Researcher: The target is the allosteric (dimerisation) domain-containing protein of 2-isopropylmalate synthase LeuA, from Actinomycetota: METLKELEYAGYHFEVADASLELLMRAAAGWTQDYFTLESFSVNVGHRSGSGSRAWNEVAVEVETEATVKVQVGDERLEATGRGNGPVNALDAALRSVLEGWFPQLDRLHLTDFKVRVLETRQGTAAVTRVLIDTTNGERTWTTIGVSENIIEASWQALVDSLVYGILHTPA

The starting design is a 73-residue minibinder: SEEEDEREIRRLRRIIRRFKAFIGFLRDEIEELEDSDDEDEEAIEYLRRRIEKLEKLYDRLEKIVAEIRARRQ

Modelled complex:
Amino acid sequence: METLKELEYAGYHFEVADASLELLMRAAAGWTQDYFTLESFSVNVGHRSGSGSRAWNEVAVEVETEATVKVQVGDERLEATGRGNGPVNALDAALRSVLEGWFPQLDRLHLTDFKVRVLETRQGTAAVTRVLIDTTNGERTWTTIGVSENIIEASWQALVDSLVYGILHTPA
Amino acid sequence: SEEEDEREIRRLRRIIRRFKAFIGFLRDEIEELEDSDDEDEEAIEYLRRRIEKLEKLYDRLEKIVAEIRARRQ
Repeated sequence: METLKELEYAGYHFEVADASLELLMRAAAGWTQDYFTLESFSVNVGHRSGSGSRAWNEVAVEVETEATVKVQVGDERLEATGRGNGPVNALDAALRSVLEGWFPQLDRLHLTDFKVRVLETRQGTAAVTRVLIDTTNGERTWTTIGVSENIIEASWQALVDSLVYGILHTPA
Repeated sequence: SEEEDEREIRRLRRIIRRFKAFIGFLRDEIEELEDSDDEDEEAIEYLRRRIEKLEKLYDRLEKIVAEIRARRQ
């Protein structure tokens, strides 16, 4: 889009989730990525309180997020578990673990930003969570979006788009 | 066949759902730009044009689904 490029060149920035838009347009045209097929994923959040008393304004809390991803790549069924501080990090670790041997491009992809927004407005709609992920391969930076009433599902959507776009546009 | 039609409807419904969510996202971005002190009228107009194109694609996809369903008789 000429106008968007001109605004970005001039230093104007706004959220458009350009990578998710491209993938959506490709899907409408009949394209389907075949890098992997999801069978299931699960996310488990653990909470372990620290022992002993602490100052009233400090609480020792250990939060661990663990994600397990089951996918099919080619003819193989693969499963891995990843850990992180939140759902995106844990899912990212798990998904990269199963895909690493198949797509060396993944080593160049780095998540650089992560935003969650809960949309409560209204017009009679249920609350919706939006997850935006920024990713770079060192030469390109792109934004993806996931939208769902479930934050885990929104995170998954944005993450999958992030990695699919990266694999599609990063030379092996 | 009926199996092919059902598979295509499921595929189209998923795409339609994502189009709707994406259009909603862009409308919220316009609202935020309109609420700012500025001046990004060019950005707002760009986003409005993008929404218009996406709504046309959304409408076409909805019509395709309706046509497939009408054939079920």

Where does it sit?

Modeller: Its first helix crosses the target's helical L21, L24 and A27 and reaches strand residues R130, L132 and I145. Its second lies along the target's Y12, F14, L21 and M25. Every structure and outcome here comes from prediction, with no binding measured.

Researcher: Do R11M, D28W and D40L make this binder stickier?

Modeller: No, it is predicted to be less sticky. Originally, binder R11 hydrogen-bonds to the target's A27 backbone, D28 grazes target L119 and R130, and D40 rests on target Y12. All three become hydrophobic, but the mutant has no reliable placement to explain the loss.

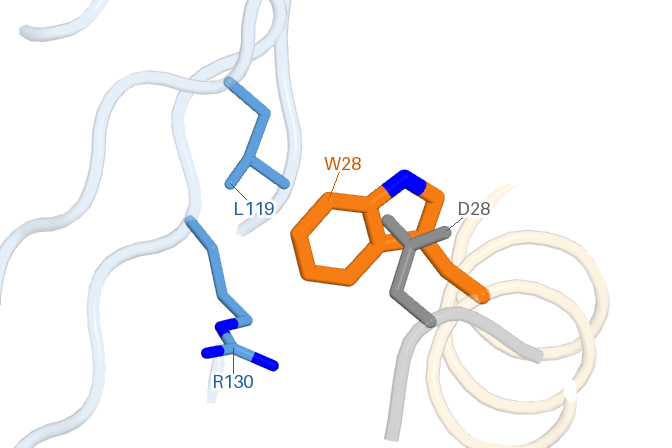
D28W near target L119 and R130, with the old side chain gray, the new one orange and target residues blue. In every panel, a dashed line is a polar contact in that particular model; the discussion ignores those that don't recur across predictions.

Researcher: Does R11A, F19W, F22M retain, exceed or fall short of the running best's binding?

Modeller: It falls far short in the prediction. Binder F19 normally covers target L24 and A28, while F22 meets target A17, L21 and I145. Reshaping both may spoil that hydrophobic fit, and A11 cannot supply arginine's hydrogen bond, but the mutant's position is uncertain.

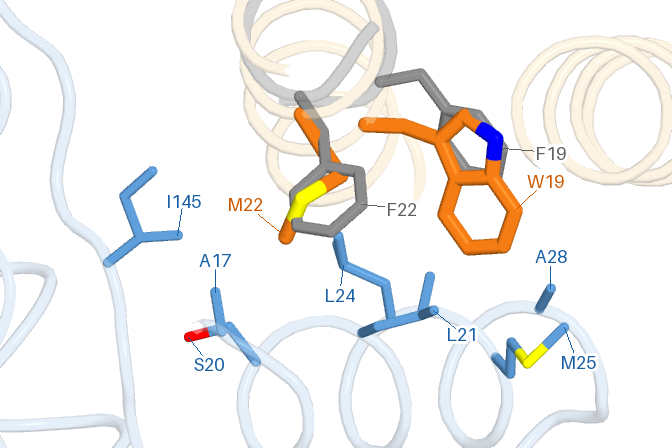
F22M and F19W beside target L21, L24, A28 and I145.

Researcher: If I order A21L, F25E, D28M, does it bind better or worse?

Modeller: Much worse, by prediction. Binder F25 spans target E15, V16, A17, R130, L132 and I145, so glutamate plausibly puts a charge where a ring fits. The new leucine might also crowd target V147. With no trustworthy pose, both are inferences.

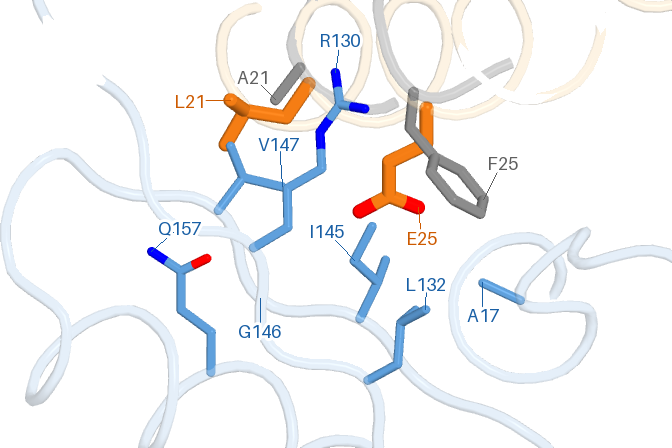
F25E and A21L laid onto the earlier pose, near target R130, L132, I145 and V147.

Researcher: Would I regret ordering R11Q, A43L, L57F?

Modeller: Probably; predicted binding gets worse. Binder A43 sits against target F14 and L57 against target M25, where larger side chains may not fit. The arginine that bonds to target A27 also goes. The new arrangement is too uncertain to single out a cause.

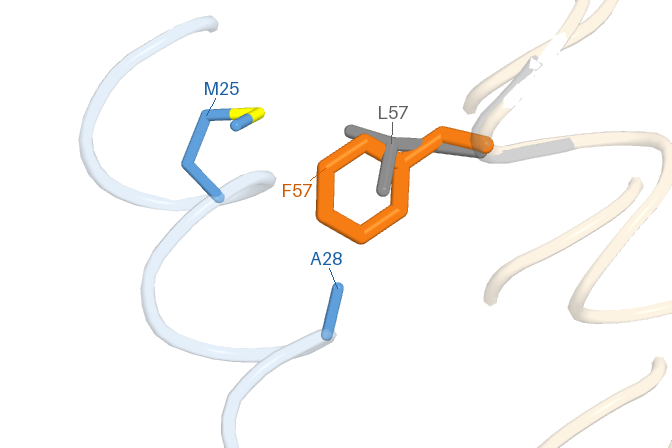
L57F laid onto the earlier pose, near target M25 and A28.

Researcher: Is binding lost with F22Y, E32Q, D40N?

Modeller: No, a gain is predicted, making this the running best. Binder Y22 keeps the ring against target L21 and I145 and adds a hydrogen bond to the target's V16 backbone. Q32 gives up a salt bridge with target R117, and N40 only brushes target Y12, while binder E31 gains a bridge to target R122. The new hydrogen bond may help, but it is not isolated.

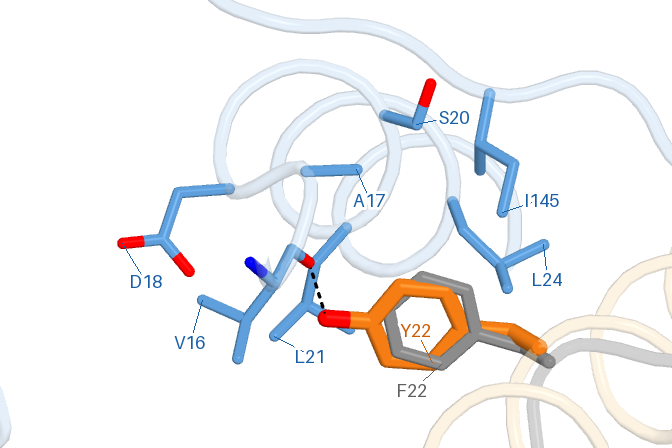
F22Y among target V16, L21 and I145.

Researcher: Do F19I, K53R and L57A make it stickier?

Modeller: Yes, it is modelled as stickier, and all three carry forward. Binder I19 largely withdraws from target L24, M25 and A28, A57 still touches target M25, and R53 skims target L21 and M25. Binder Y22 and R60 now bond to the target backbone at A17 and A28, respectively, though R11 loses its bond. Smaller side chains may let the helices settle closer.

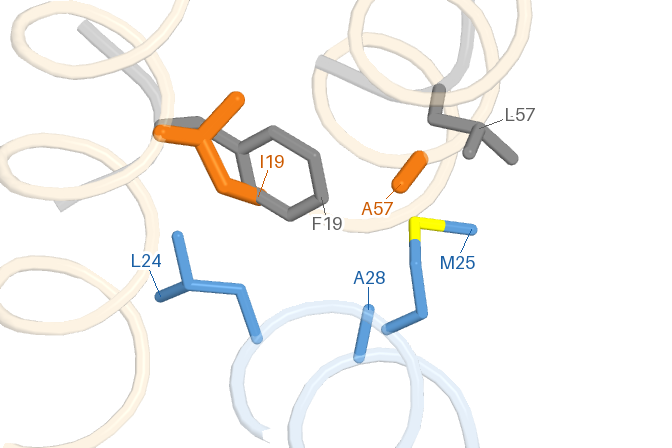
F19I and L57A facing target L24, M25 and A28.

Researcher: How does I15M, Y22L, R50D compare with the running best?

Modeller: Its computed binding falls far short, and the pose shifts. Binder M15 still meets target A27, but L22 keeps only target I145 from tyrosine's contacts. Binder D50 loses arginine's salt bridge to target D18 and may repel that acid instead.

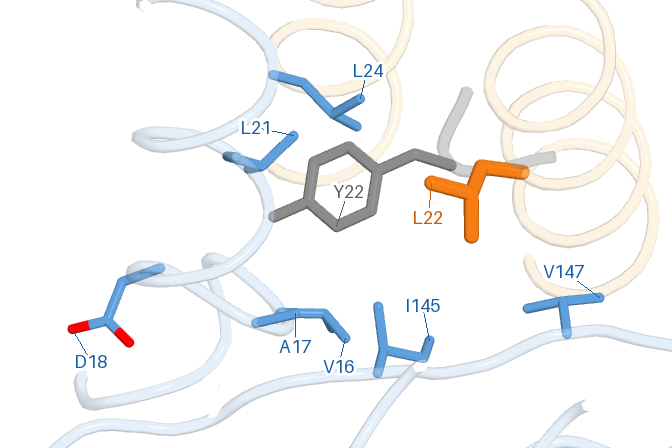
Y22L near target A17, L21, L24 and I145.

Researcher: Is N40V, L54I, R60I a better or worse binder to order?

Modeller: Worse; predicted binding drops sharply. Binder V40 gains contact with target Y12, and I54 stays on target L21. However, I60 cannot make arginine's hydrogen bond to target A28, and binder Y22 loses its bond to target A17. Those losses may outweigh the added packing.

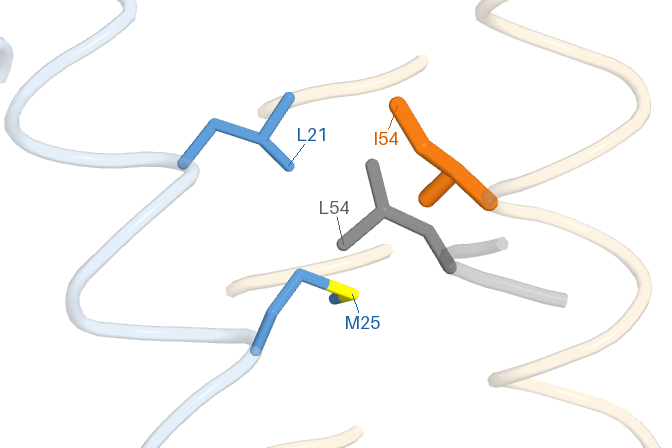
L54I beside target L21 and M25.

Researcher: Is Y22F, L47K, L61D something I'd regret ordering?

Modeller: Probably; it is expected to bind far worse. Binder F22 packs much as tyrosine does, without the hydrogen bond. K47 brings a charge against target F14, and D61 nearly loses leucine's contact with target A28. Charges at those two hydrophobic contacts are a plausible cost.

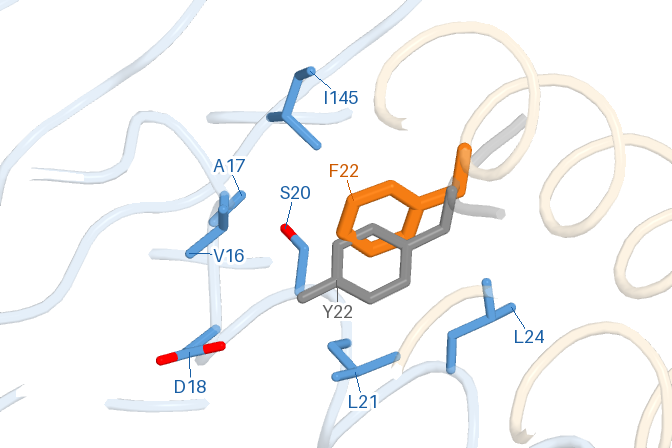
Y22F among target A17, S20, L21, L24 and I145.

Researcher: Is binding lost with I15T, R18D, Y46F?

Modeller: No, predicted binding is about preserved, and the running best stays. Binder T15 still touches target A27. Binder D18 loses arginine's bond to the target's I145 backbone and its salt bridge with target D161. F46 trades a hydrogen bond to target D18 for broad packing on target residues including L4, L7 and F14, which may compensate.

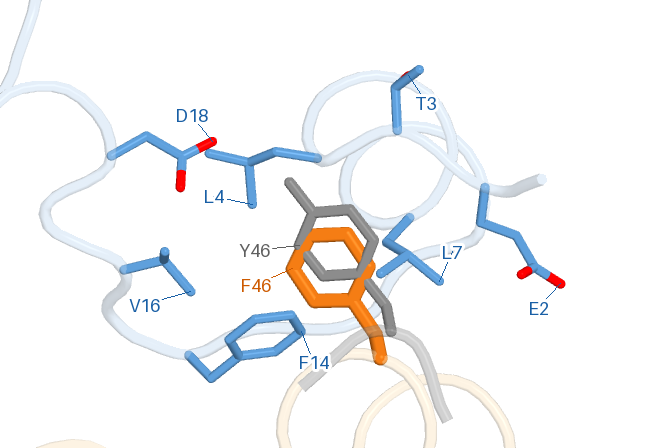
Y46F near target L4, L7, F14 and D18.

Researcher: Do Q32D, L47T and L61E make it stickier?

Modeller: No, it is less sticky in the prediction. Binder position 32 still only grazes target R117, while T47 stays on target F14 and E61 on target A28. The contacts explain little, though polar replacements probably suit those nonpolar partners less than leucine does.

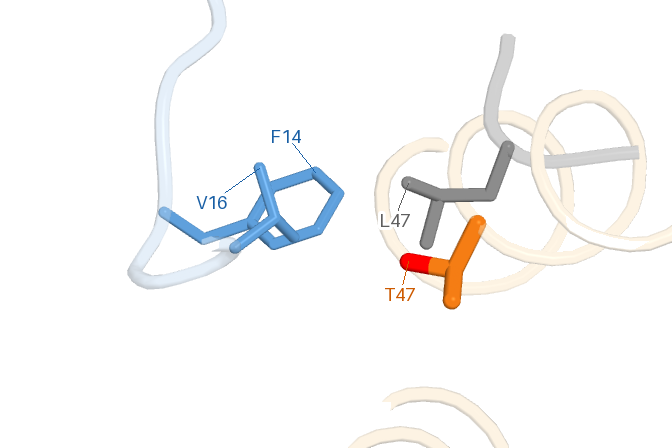
L47T beside target F14 and V16.

Researcher: Does I15T with Y22L retain, exceed or fall short of the running best?

Modeller: It exceeds it in predicted binding and takes its place. Binder T15 lightly touches target L24 and A27. L22 gives up the backbone bond but packs on target L21 and L24, while binder L26 and L47 gain target V16, suggesting a better hydrophobic fit. The earlier loss with Y22L therefore probably involves its companions, I15M and R50D.

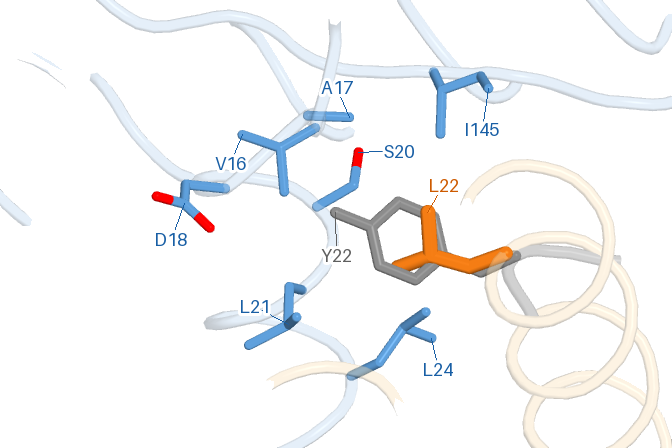
Y22L beside target V16, L21 and L24.

Researcher: If I order R18K, L26N, does it bind better or worse?

Modeller: Much worse, according to the prediction. Binder K18 keeps the links to target I145 and D161 but no longer packs on target L24 and Q157. N26 loses target V16, and binder L22 slips off target L21 and L24. Since the mutant containing R18D holds up, I suspect the polar N26, without being able to separate the two.

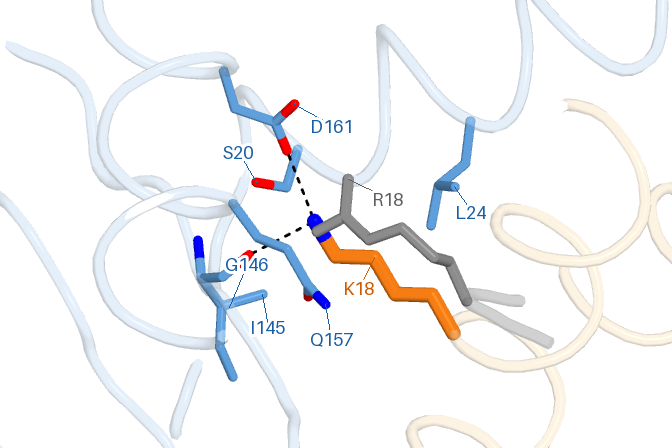
R18K near target L24, I145, Q157 and D161.

Researcher: Would I regret E31A, E45A, E67A?

Modeller: Probably; modelled binding gets worse. None of these binder positions steadily touches the target before or after, although binder N40 loses target Y12. The contacts offer no clear explanation.

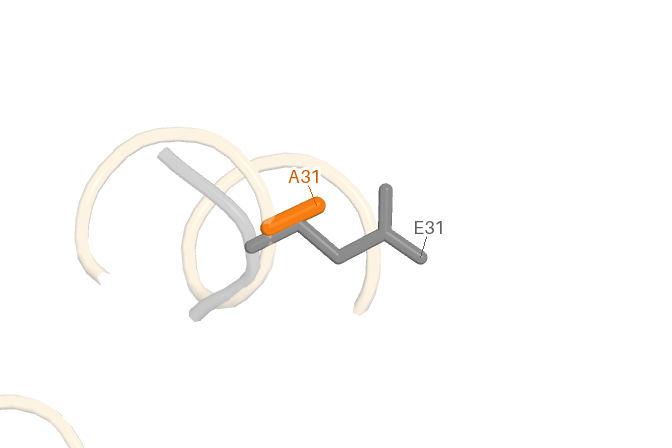
E31A, with no target residue close enough to draw.

Researcher: Is binding lost with L22Y, G24Y, A57I?

Modeller: Yes, predicted binding declines. Binder Y22 bonds to the target's V16 backbone, Y24 reaches target L119, V128 and the E120 backbone, and I57 stays on target M25. Yet binder I19, F25 and L26 lose target L24, R130 and V16, respectively. The added bulk may disturb existing packing.

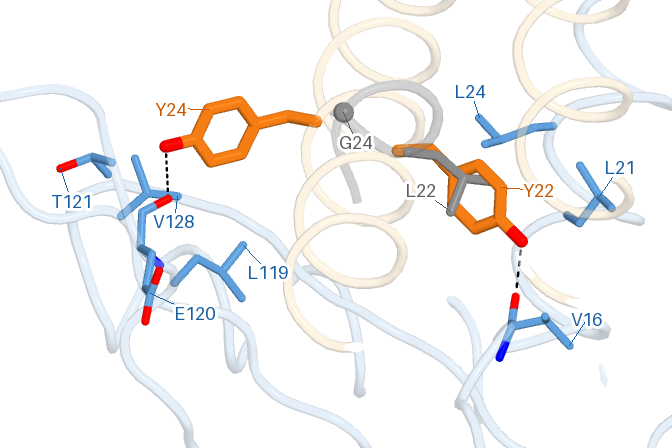
L22Y and G24Y near target V16, L21, L119, E120 and V128.

Researcher: Do G24S, Q32W and Y46S make it stickier?

Modeller: No, it is predicted to be far less sticky. Binder S24 gains a hydrogen bond to target R130, and W32 finds no steady partner. S46 loses tyrosine's whole patch, including target L4, L7 and F14, and neighbouring binder contacts with target Y12 and F14 go too. Losing the ring is the likeliest cause.

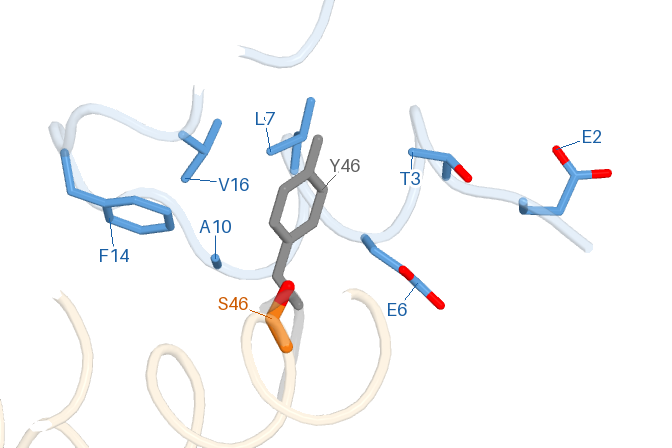
Y46S near target E2, T3, L7, F14 and V16.

Researcher: And A21G, D37P, R50K against the running best?

Modeller: That mutant exceeds it in predicted binding and replaces it. Binder G21 eases off target V147, and the binder's G24 backbone gains a hydrogen bond to target R130. K50 stays on target L21 without the salt bridge to target D18. P37, in the binder's loop, has no steady target contact. Closer approach or a stiffer loop might help, but neither is isolated.

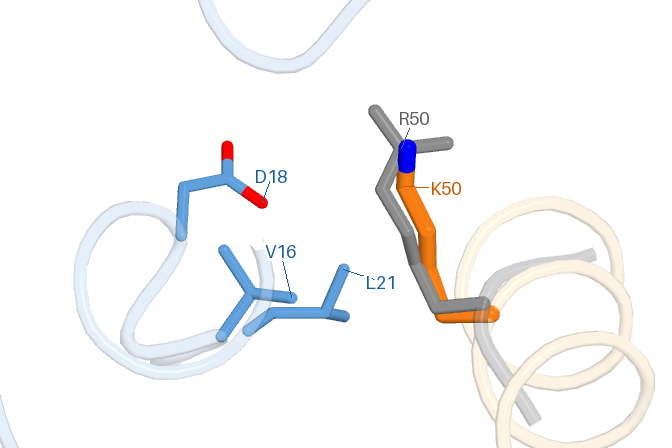
R50K near target V16, D18 and L21.

Researcher: Which design is best overall?

Modeller: That last mutant, which has a confidently modelled interface and is predicted to bind far better than the start: SEEEDEREIRRLRRTIRRIKGLIGFLRDEIEQLEDSPDENEEAIEYLRRKIERLEKAYDRLEKIVAEIRARRQ

It carries I15T, F19I, A21G, F22L, E32Q, D37P, D40N, R50K, K53R and L57A.

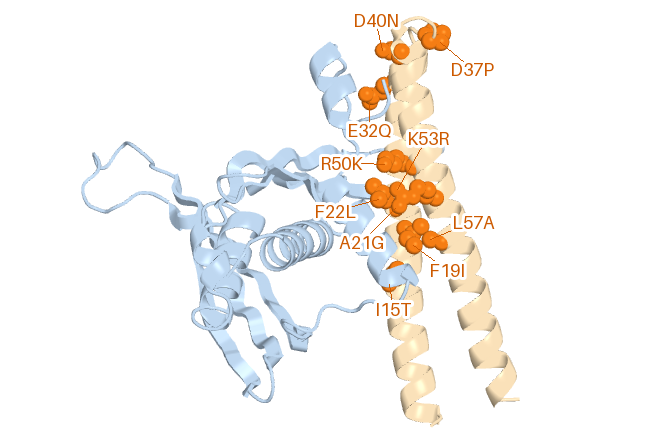
The final complex, with the target pale blue, the binder pale orange and side chains that differ from the start as orange spheres.

Researcher: What does this target want from a binder?

Modeller: The predictions favor hydrophobic coverage from both helices, though grouped mutations make each preference an inference. On the first helix, that means binder I19 and L22 on the target's L21 and L24 patch, L26 on target V16, and aromatic F25 against target L132 and I145. On the second, it means a ring at binder 46 over target L4, L7 and F14, with leucines at 47, 54 and 61 meeting target F14, L21 and A28.

Small residues appear to suit binder 21, 24, 43 and 57. Around that core, binder R18, D28 and E29 pair with target D161, R130 and R117, although R18 seems replaceable in some combinations. The predictions argue against polar or charged residues at binder 25, 26, 47 and 61, an acid at 50 near target D18, and added bulk that wins new contacts at the expense of existing packing.